Recognition of Fluoroacetyl-CoA Thioesterase by a Designed Nanobody

The target is fluoroacetyl-CoA thioesterase, a bacterial enzyme that hydrolyses fluoroacetyl-CoA. The site consists mainly of strands and their neighbouring loops.

Target sequence: MKANVPLGASAEVSLKASPETLASYVGSGGLDVFSTPWMIALMERAAAAAAEPCLDPAFTTVGIAVDVRHLAGTPPGATVKAVAKLISADGARLTFEVRAEDPWGLIGEGRHERMIVDADRFLGRVSGRASGAPGNEEGR

Starting nanobody (VHH): EVQLVESGGGLVQPGRSLTLSCAASGFTLSDYGLGWYRQAPGKQRELVAAIGPSWTDYADSVKGRFTISRDNAKNSIYLQMNSLRPEDTALYYCAAFDRETFRQYWGQGTQVTVSS

Every structure and outcome here is computed, with no measured affinity behind it. Numbering runs sequentially along each chain rather than following an antibody scheme. All mutations are in the binder, and each mutant is made from and compared with the working design, the best so far.

1. The first mutant combines L34W, D57L and R99S. Binder L34, in CDR1, hydrogen-bonds through its backbone to target W104. D57, in CDR2, pairs with target K16 and hydrogen-bonds to T79; R99, in CDR3, pairs with target D102 and lies against W104. Together the mutations make a far poorer predicted binder. No reliable complex emerges. Losing the salt bridges is a plausible cause, but no single mutation can be blamed.

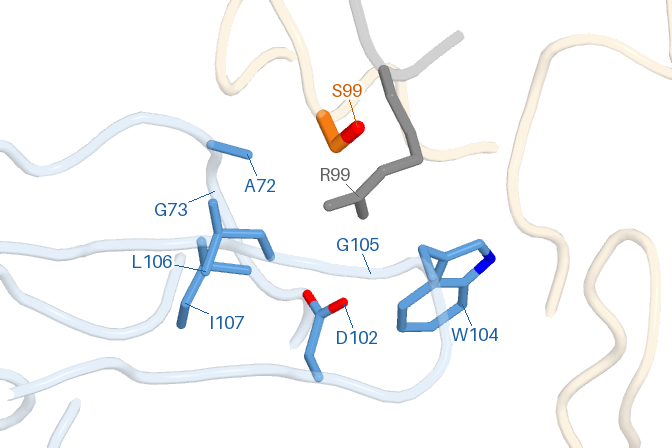
R99S, with the old side chain gray, the new one orange, and target residues including D102, W104 and L106 blue. In every panel, a dashed line is a polar contact in that particular model; a bond that most other predictions lack is treated as absent in the text.

2. Next come L34I, I51L and W55Y. Binder L34 and I51 make backbone hydrogen bonds to target W104, while W55, in CDR2, covers target T79, K81, D102 and P103. According to the prediction, this mutant binds about as well as the working design, which stays. The backbone bonds survive, and binder Y55 covers a similar patch, suggesting that these conservative replacements do much the same work.

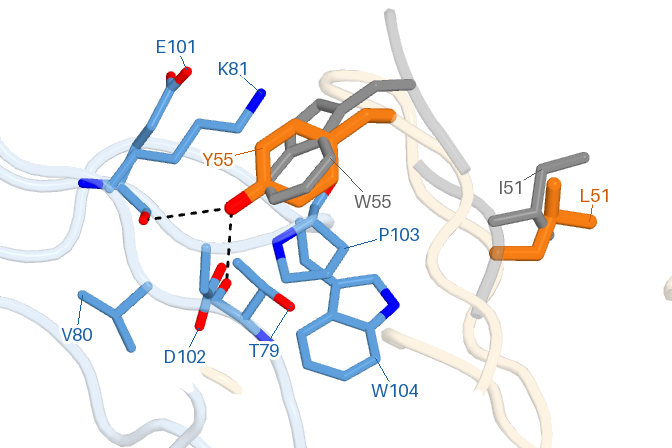
W55Y and I51L beside target T79, K81, E101, P103 and W104.

3. G52I replaces a CDR2 glycine that only grazes target P103 and W104. Predicted binding deteriorates sharply, and the model finds no convincing placement. A branched side chain probably cannot fit so close to the target loop, or disturbs a backbone shape that glycine allows.

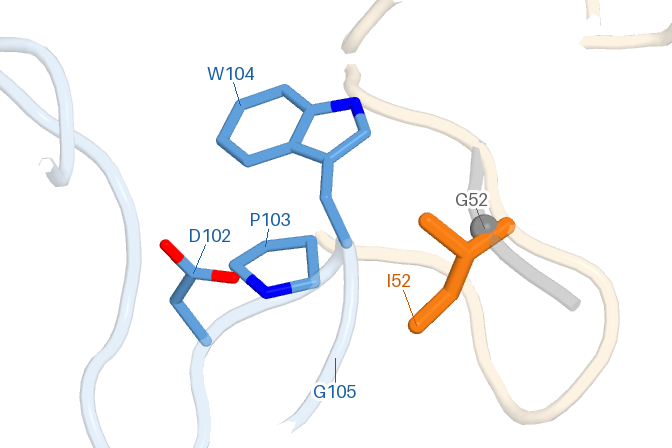
G52I beside target D102, P103, W104 and G105.

4. G33A adds a methyl group to a CDR1 residue in faint contact with target W104. Set against the working design, the mutant is predicted to bind more tightly. Binder A33 now rests on target W104, although L34 loses its backbone bond there, and binder F97 and F102 gain contact with target V33. The methyl probably fills a small gap beside the indole ring. G33A is carried forward.

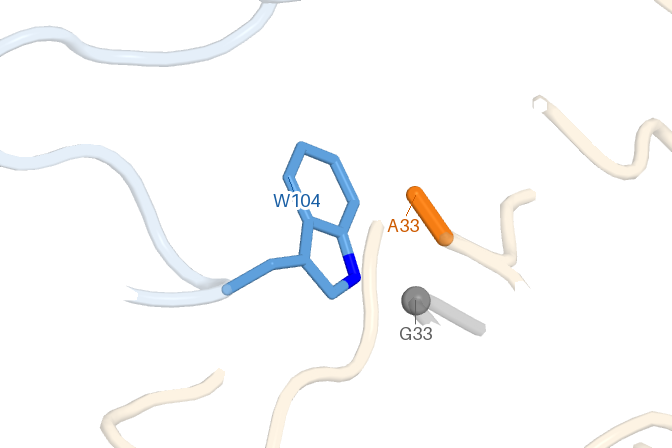
G33A beside target W104.

5. S54L and D57E both alter CDR2. Binder S54 brushes target P103; D57 pairs with target K16 and hydrogen-bonds to T79. Computed binding improves. Binder L54 lies against target E101, P103 and G105, with a backbone hydrogen bond to P103. Binder E57 keeps the bonds to target T79 and touches A78, but shows no salt bridge. Added nonpolar burial may help, though the mutations' contributions cannot be separated. Both are carried forward.

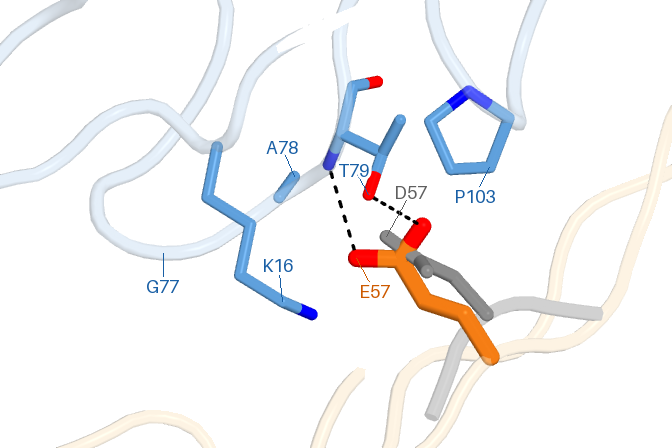
D57E beside target K16, A78 and T79.

6. G52Y, E57Y and F97I come together. Binder G52 skims target P103 and W104, E57 hydrogen-bonds to target T79, and F97, in CDR3, covers target V33 and G73 through P75. The result is a much poorer binder in the model, with no dependable pose. Crowding at binder position 52 would agree with G52I, but either of the other mutations could contribute.

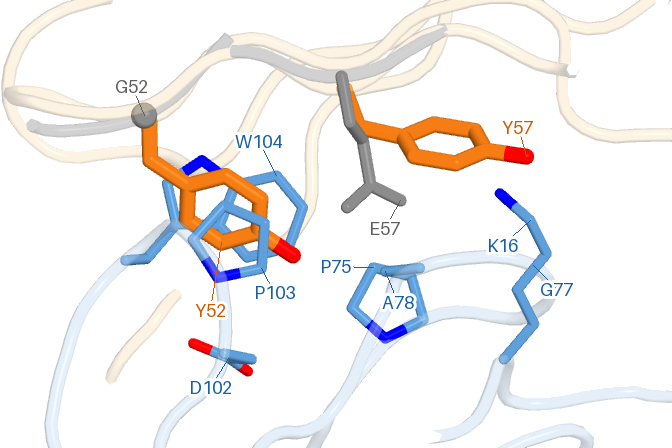
E57Y and G52Y, laid onto the earlier design's pose, near target K16, A78, P103 and W104.

7. E57A removes the carboxylate that hydrogen-bonds to target T79 and shortens the side chain lying against A78. The mutant is predicted to bind far worse than the working design, and cannot be placed with confidence. Since alanine is unlikely to clash, the loss probably reflects the missing glutamate contacts.

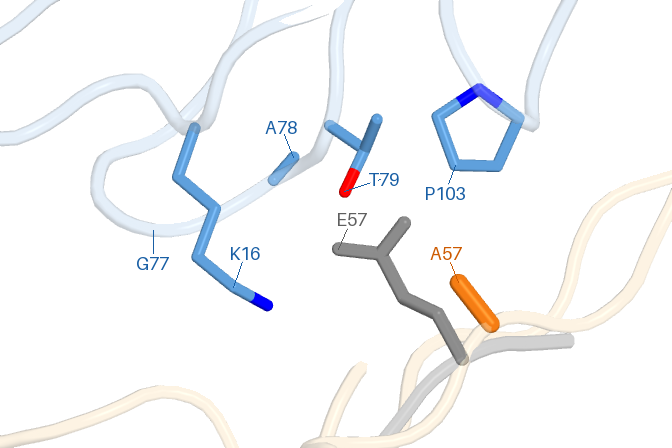
E57A beside target K16, A78 and T79.

8. F102Y and Q104W alter CDR3. Binder F102 rests on target L31, V33 and G73, and binder Q104 hydrogen-bonds to the backbone of target D32. Modelled binding remains comparable, and neither mutation is kept. The tyrosine retains the phenylalanine's contacts, while the new tryptophan trades the hydrogen bond for packing against target P75 and P76. Salt bridges to target K16 appear and some packing elsewhere disappears, so gains and losses may cancel.

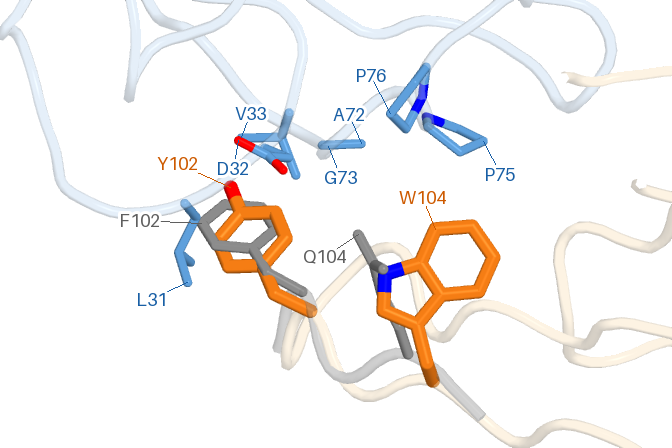
F102Y and Q104W beside target L31, D32, V33, P75 and P76.

9. E57V puts a branched hydrocarbon in place of the glutamate that contacts target A78 and T79. Compared with the working design, the mutant is expected to bind more weakly. Valine touches target A78 but loses the hydrogen bonds to T79. That remaining packing may explain why it suffers less than alanine.

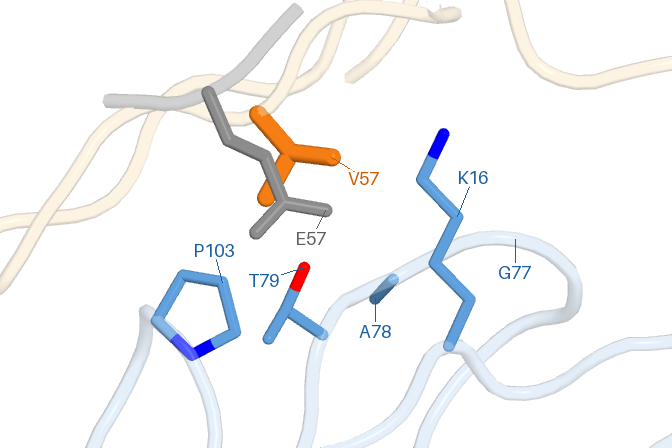
E57V beside target K16, A78 and T79.

10. This mutant carries G52H, F97L and R99S. Binder G52 lies near target P103 and W104, F97 covers target V33 and G73 through P75, and R99 pairs with target D102. Predicted binding worsens greatly, leaving no trustworthy complex to inspect. Bulk at binder position 52 and the lost salt bridge are both plausible causes.

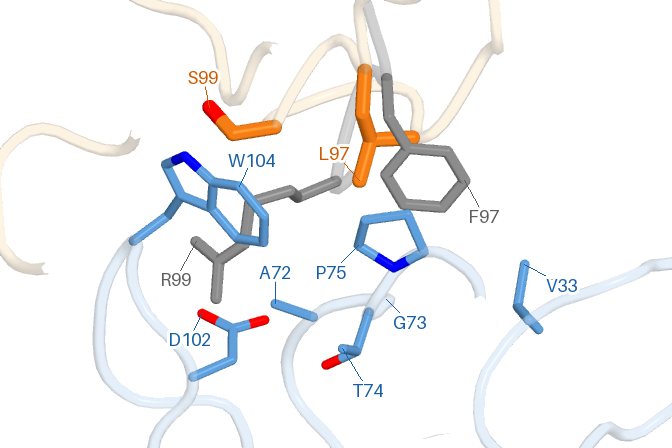
R99S and F97L, laid onto the earlier design's pose, near target V33, P75, D102 and W104.

11. R99P replaces an arginine that pairs with target D102, lies against A72 and W104, and hydrogen-bonds to the backbones of G73 and L106. The mutation makes a poorer predicted binder. Proline retains only the backbone bond to target G73, which suggests that arginine's charge and reach both contribute.

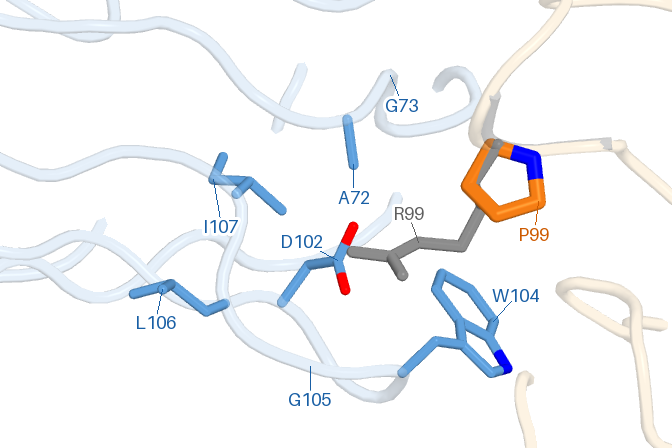
R99P beside target A72, G73, D102, W104 and L106.

12. I51V is paired with F97M. The backbone of binder I51 bonds to target W104, and F97 covers target V33 and G73 through P75. By prediction, the mutant binds much like the working design, which stays. Both new residues preserve those contacts. Flexible, nonpolar methionine apparently can stand in for the aromatic ring.

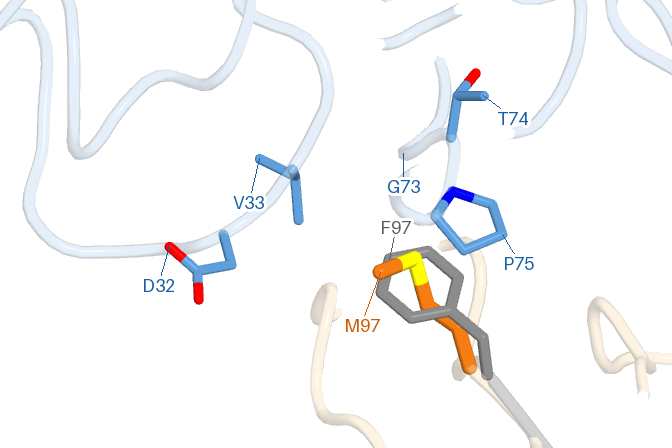
F97M beside target V33, G73, T74 and P75.

13. Y32F and F97E change a CDR1 tyrosine at the fringe of target W104 and the phenylalanine covering target V33 and G73 through P75. Computed binding deteriorates. Binder F32 remains peripheral, E97 touches only target P75, and R99 loses its backbone bond to target G73. A charge on this largely nonpolar patch is the likelier cause, though it is not tested alone.

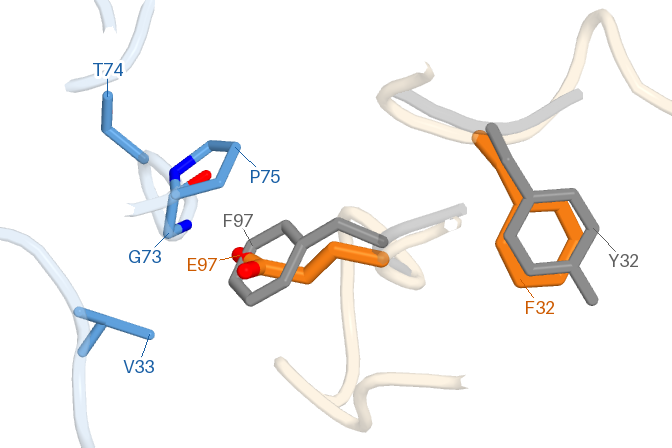
F97E and Y32F, shown with target V33, G73, T74 and P75.

14. L34M changes a residue that now scarcely reaches target W104. Mutant and working design are predicted to bind about equally, and leucine stays. Methionine makes just as little contact, so this side chain probably contributes little directly.

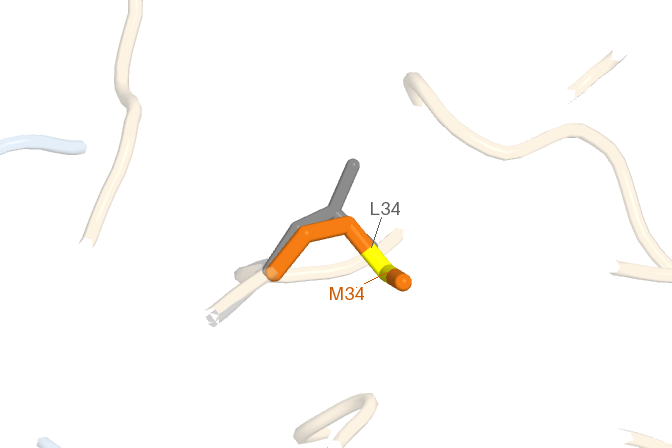
L34M, with no target residue close enough to be drawn.

15. A33W and E57T replace the alanine resting on target W104 and the glutamate bonded to target T79. Modelled binding worsens severely, and no credible pose is found. Tryptophan may overfill the space that alanine occupies, and threonine may fail to reproduce the carboxylate's bonds; the effects cannot be separated.

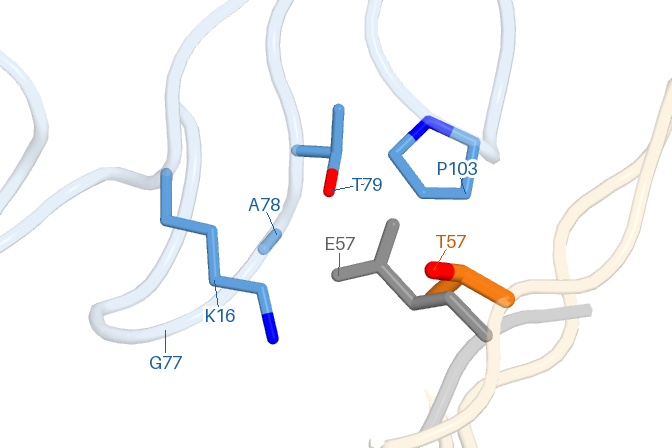
E57T beside target K16, A78 and T79.

16. L34M, T56N and F102Y are combined. Binder L34 grazes target W104, T56 in CDR2 has no persistent contact, and F102 rests on target L31, V33 and G73. The mutations make a better predicted binder, and all are kept. Binder M34 and N56 remain peripheral, Y102 adds contact with target A72, and Y58 regains a backbone bond to target K16. These small changes do not clearly explain the gain: L34M was neutral alone, F102Y was neutral alongside Q104W, and T56N is never isolated.

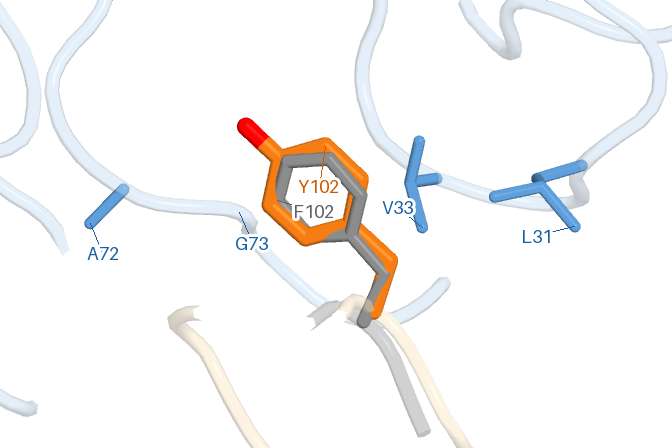
F102Y beside target L31, V33, A72 and G73.

This last mutant is the best design overall. It carries G33A, L34M, S54L, T56N, D57E and F102Y, has a confidently modelled interface, and is predicted to bind far better than the start.

Final sequence: EVQLVESGGGLVQPGRSLTLSCAASGFTLSDYAMGWYRQAPGKQRELVAAIGPLWNEYADSVKGRFTISRDNAKNSIYLQMNSLRPEDTALYYCAAFDRETYRQYWGQGTQVTVSS

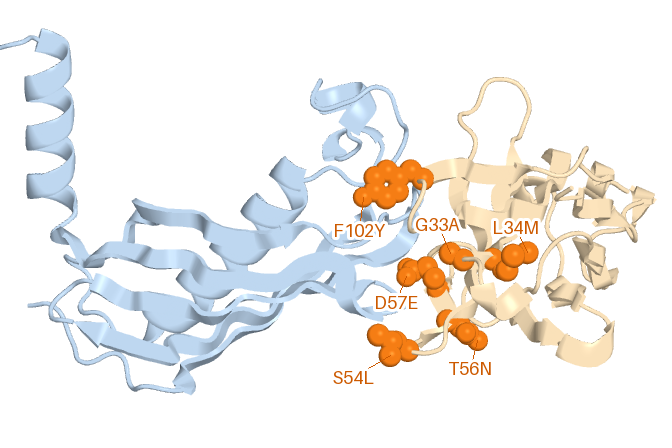
The whole final complex, with the target pale blue, the binder pale orange, and side chains that differ from the start as orange spheres.

The predictions favor a binder that fits closely around target P103 and W104, with alanine at binder position 33 and glycine at 52. Leucine at 54 and an aromatic residue at 55 extend that packing, although neither is tested alone. Charged side chains flank this core: a carboxylate at binder position 57 to meet target T79 and K16, and arginine at 99 to pair with target D102. The target patch formed by L31, V33 and A72 through P75 suits phenylalanine or methionine at binder position 97 and an aromatic ring at 102.

The predictions argue most directly against bulk at binder position 52, small nonpolar residues at 57 and loss of the arginine at 99. Combined mutants also caution against a large residue at 33 or a negative charge at 97.